Client: The target is a pentapeptide repeat-containing protein from Chloroflexota.

Target sequence: MQVMHIDWFIFNECDLRDLDLSERNLSGAHFIRVEARGAFFIKSQLQDADFSEADLRNTYFVEADLRNANFGGADLRGAIFTRADLRGARFHDCFTDEHTTWQDAKFDDDEREMSPEKDNRRHQEN

Starting binder: MEELYSYIKMLIEKAKKDGSQINFDVKRDRKTGNFNVSVRSSAGDSKDFELTKEEFDELFDFVAKQ

Consultant: All structures and binding outcomes here are computational predictions, and none has been measured.

Client: The first trial combines A15S, V26I and K53R. Is that affinity-enhancing, affinity-reducing or neutral?

Consultant: Affinity-enhancing, as predicted, so this becomes the parent sequence. In the binder's first strand, Ile26 keeps valine's backbone hydrogen bond to target Ile10 and its packing against Phe11. In the second helix, Arg53 trades lysine's contact with target Leu19 for a hydrogen bond to the Asp20 backbone. Position 15 makes no lasting contact either way. No single mutation can take the credit.

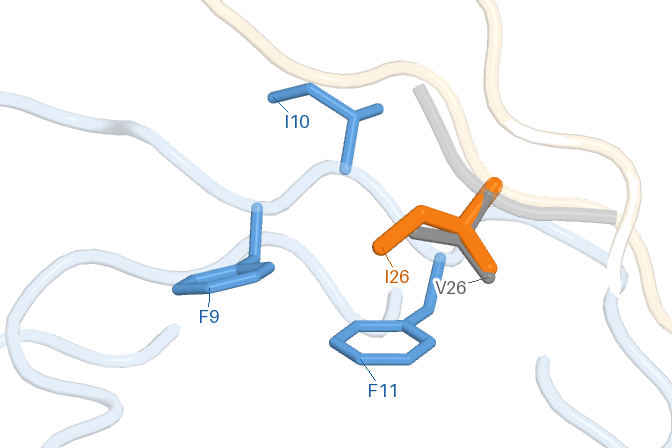
V26I beside target Phe9, Ile10 and Phe11, with the old side chain gray, the new one orange and target residues blue. Only one of the repeated predictions is pictured each time, with dashes for its possible hydrogen bonds; a bond that most other predictions lack is treated as absent in the text.

Client: Does the F24L variant lose affinity?

Consultant: No, it is predicted to gain affinity and is carried forward. This strand residue gives up target Phe9 but still touches Trp8, and its backbone bonds move from Trp8 and Ile10 to Asp7 and Ile10. Binder Ile8 also reaches Trp8, although binder Ile22 and Arg30 lose contacts. The smaller leucine may let this target segment settle more comfortably.

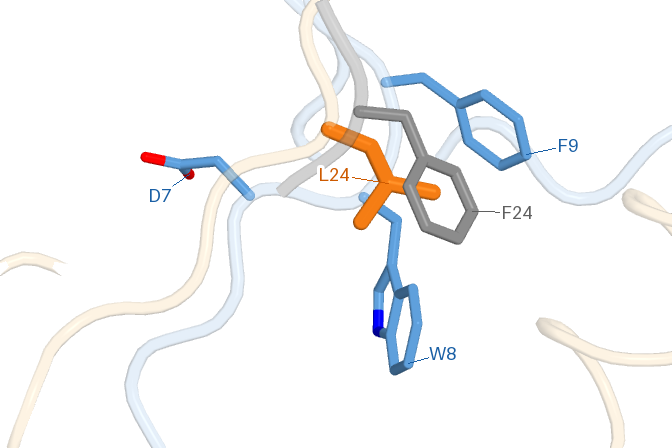
F24L with target Asp7, Trp8 and Phe9.

Client: Is D61Y likely to hurt the interaction?

Consultant: Yes, it likely does. Neither residue at this second-helix position contacts the target consistently, so the effect seems indirect. Binder Asp57 stops packing against target Arg24, and binder Arg53 comes near that same positive charge.

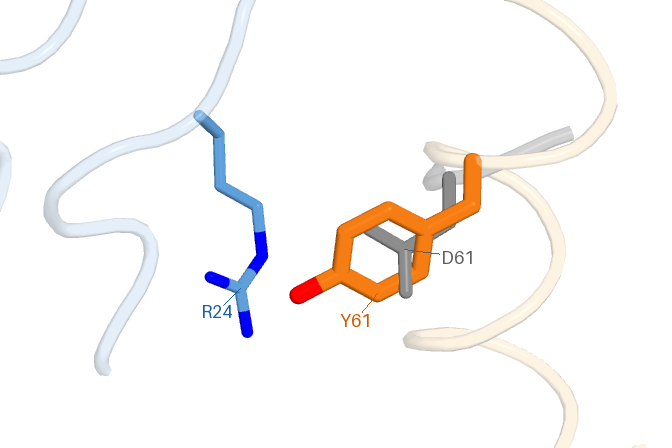
D61Y with target Arg24.

Client: Claim: D25Q, I26L and F56Y together beat the parent sequence. Agree or disagree?

Consultant: Disagree; predicted binding is far worse. Binder positions 25 and 26 keep their contacts, but Tyr56, in the second helix, loses phenylalanine's hold on target Phe11. The binder's Arg53 hydrogen bond goes too. A hydroxyl may suit that greasy spot poorly, though this trial cannot separate the mutations.

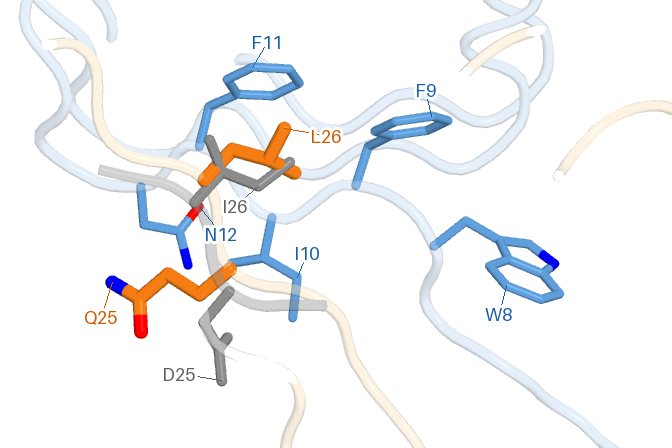
I26L and D25Q along target Trp8 to Asn12.

Client: Would F60A be worth keeping?

Consultant: No, predicted binding declines steeply. From the second helix, binder Phe60 spans target Phe9, Arg24 and Leu26, while alanine reaches only Phe9. Removing the ring probably leaves a hydrophobic hollow unfilled.

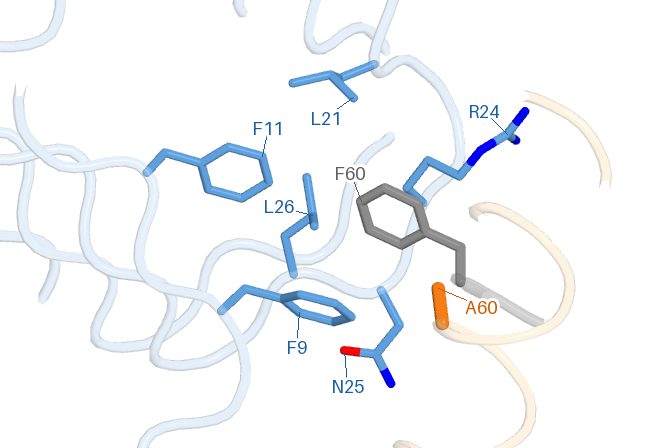
F60A among target Phe9, Phe11, Leu21, Arg24 and Leu26.

Client: Would swapping the parent sequence for the Q66I variant improve our hit?

Consultant: No, it is a predicted setback. The binder's last residue lies against target Trp8 as either glutamine or isoleucine, so the contacts don't explain the loss.

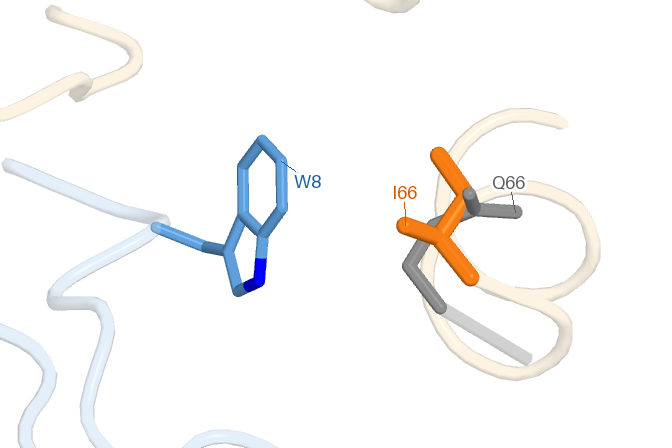
Q66I next to target Trp8.

Client: How would you classify I8E, D57T and V63W together?

Consultant: Strongly affinity-reducing in the model, and the binder shifts position. In its first helix, Glu8 touches target Met4 where isoleucine touched Trp8. In its second, Thr57 loses the salt bridge to target Arg24, and bulky Trp63 meets Met4, Ile6 and Phe9 where valine met Trp8 and Phe9. Disrupted packing around Trp8 and the lost charge pair could both contribute.

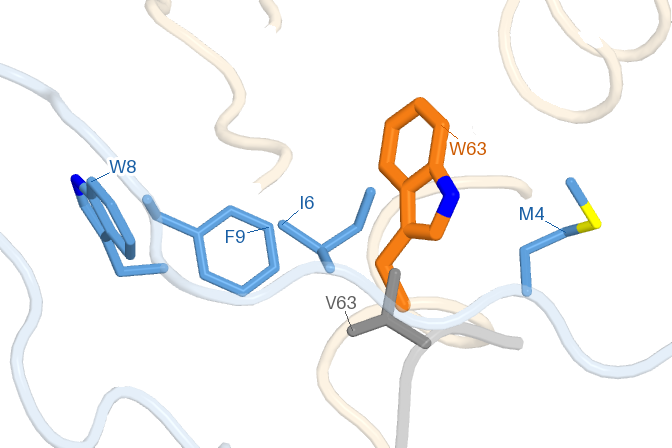
V63W with target Met4, Ile6, Trp8 and Phe9.

Client: Does F56L cost affinity?

Consultant: Yes, a great deal of predicted affinity is lost. Binder Leu56 touches target Leu19 instead of Phe11, and the pose moves, taking binder Ile8 and Leu24 off target Trp8. Leucine is hydrophobic too, so the ring's shape or reach seems to matter.

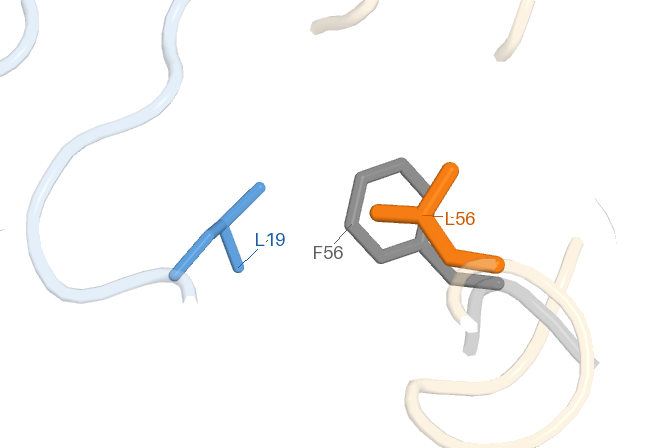
F56L near target Leu19, with the old binder laid onto the new pose.

Client: Is D57M likely to weaken the interaction?

Consultant: Yes, it is expected to weaken it greatly. Binder Asp57 packs against target Arg24 and forms a salt bridge with it. Uncharged methionine cannot make that pair and only grazes the surrounding loop. Binder Arg53 also loses its bond to target Asp20, suggesting that this whole corner loosens.

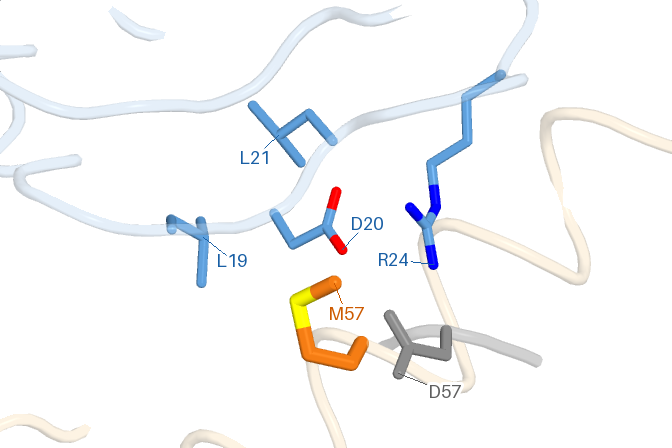
D57M beside target Leu19, Asp20, Leu21 and Arg24.

Client: Claim: the F56I variant binds better than the parent sequence. Do you agree?

Consultant: I disagree; it is modelled as far worse. Like leucine, binder Ile56 leaves target Phe11 for Leu19, and the shifted pose again separates binder Ile8 and Leu24 from target Trp8. That strengthens the inference that an aliphatic side chain cannot replace this ring.

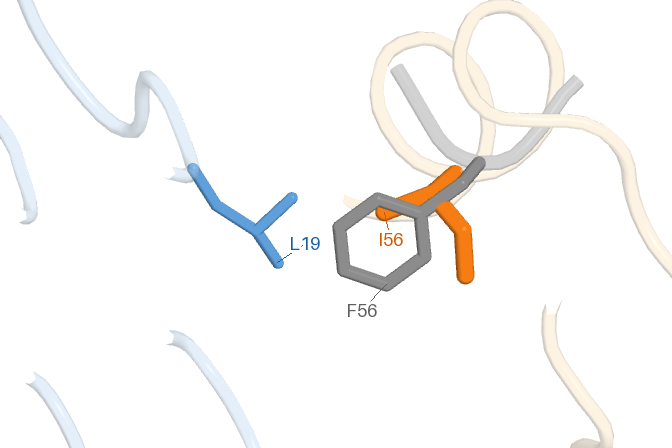
F56I near target Leu19, with the old binder superposed on the new pose.

Client: If L24A, R28Q and F56H were adopted together, would they be worth keeping?

Consultant: No, predicted binding falls sharply, and the complex cannot be modelled reliably, so the new contacts are unknown. In the parent sequence, Leu24 touches target Trp8 and Phe56 touches Phe11, while Arg28 bonds to the backbone of target Asp15 and Arg17 and rests on Leu19. Altering all these anchors at once may be too much.

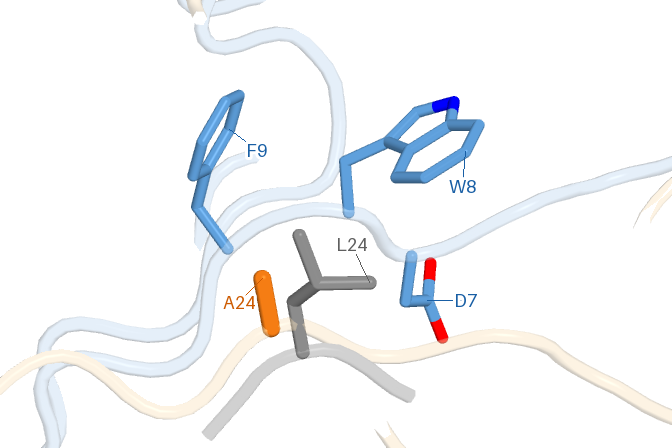
L24A with target Asp7, Trp8 and Phe9.

Client: Would switching to F35Y be an improvement?

Consultant: No, the prediction is a setback. Phe35, in the binder's second strand, sits against target Leu19, which tyrosine only brushes. The added hydroxyl may keep the ring from nestling against that nonpolar side chain.

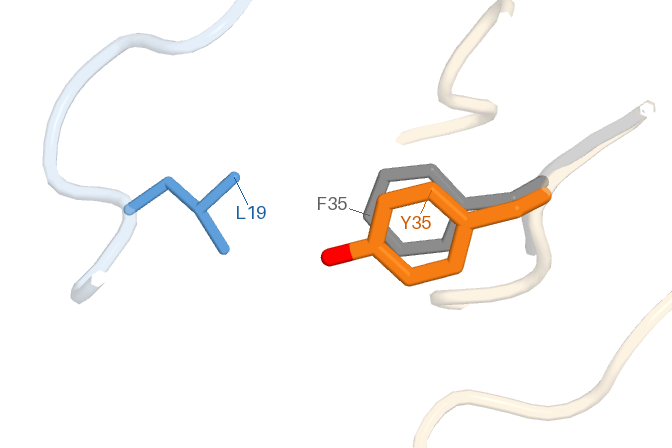
F35Y beside target Leu19.

Client: Is F60M enhancing, reducing or neutral?

Consultant: It is predicted to reduce affinity, though less than alanine does. Binder Met60 keeps target Phe9 and Arg24 and gains Leu21, but loses Leu26. A flexible chain probably fills this space only partly as well as a broad ring.

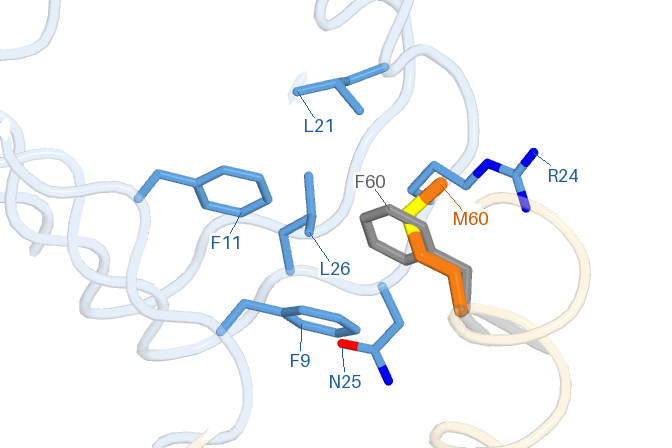
F60M among target Phe9, Phe11, Leu21, Arg24 and Leu26.

Client: Does N23K lose affinity?

Consultant: No, it gains predicted affinity and becomes the parent sequence. In the binder's first strand, Lys23 keeps asparagine's contact with target Ile10 and also packs against Asp7. Its length probably helps, and its positive charge may suit the aspartate, although no salt bridge appears.

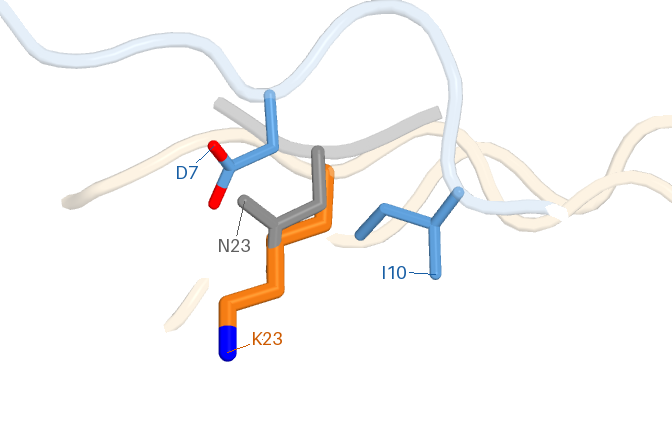
N23K with target Asp7 and Ile10.

Client: Are D25T, R30Q and D57E together likely to hurt?

Consultant: Yes, severely, according to the prediction. Binder Thr25 still touches target Ile10. In the binder's loop, Gln30 touches target Asp15 but forfeits arginine's salt bridge to Asp18, and nearby Arg28 loses contacts. Binder Glu57 keeps the negative charge yet hardly reaches target Arg24. Side-chain length may matter there, but the blame cannot be assigned to one mutation.

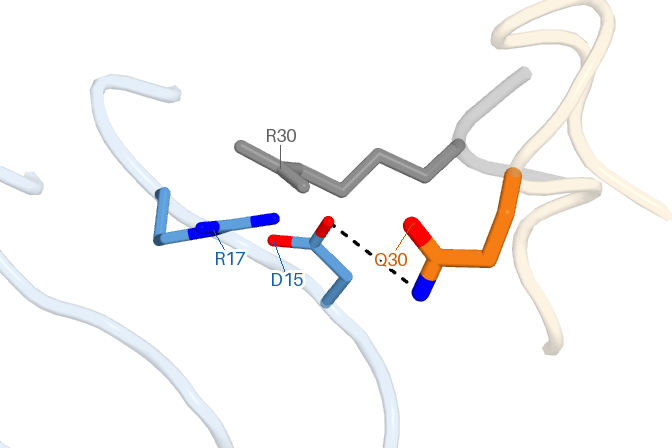
R30Q near target Asp15 and Arg17, with the old binder laid onto the new pose.

Client: Claim: I26L alone makes a better binder. Agree or disagree?

Consultant: Disagree; it is predicted to be about equal, so the parent sequence stays. Binder Leu26 preserves the packing on target Phe9 and Phe11 and the backbone bond to Ile10. This suggests that the earlier loss with D25Q, I26L and F56Y owes more to the other mutations.

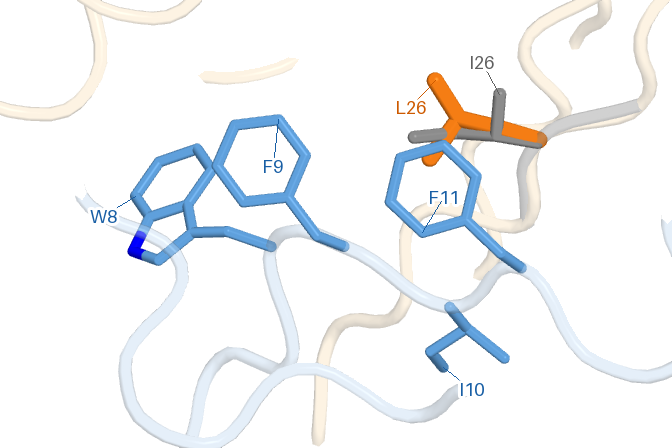
I26L along target Trp8, Phe9, Ile10 and Phe11.

Client: Which design is best overall?

Consultant: The one carrying A15S, N23K, F24L, V26I and K53R. It has a confidently modelled interface and is predicted to bind far better than the starting binder.

Final sequence: MEELYSYIKMLIEKSKKDGSQIKLDIKRDRKTGNFNVSVRSSAGDSKDFELTREEFDELFDFVAKQ

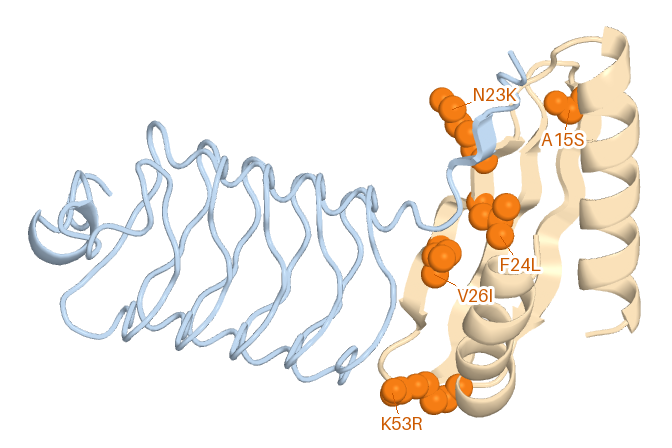
The whole final complex, with the target pale blue, the binder pale orange and side chains that differ from the start as orange spheres.

Client: What does this target want from a binder?

Consultant: The predictions favor a binder strand that pairs with the target backbone from His5 to Ile10. Along it, they prefer lysine to asparagine at 23 and leucine to phenylalanine at 24, and accept isoleucine or leucine at 26.

They also favor phenylalanine at binder positions 56, 60 and 35, covering target Phe11, Phe9 and Leu26, and Leu19, respectively. Aspartate at 57 pairs with target Arg24. Binder Ile8 and Val63 against target Trp8, and Arg28 and Arg53 bonded to the target's loop backbone, belong to the best model, though their individual contributions are untested.

The changes to avoid, on these predictions, are replacing the rings at 56 or 60 with aliphatic side chains, adding a hydroxyl at 35, and giving up Asp57. Tyrosine at 61 and isoleucine at 66 are disfavored too, so extra hydrophobic bulk at the edges is no sure gain.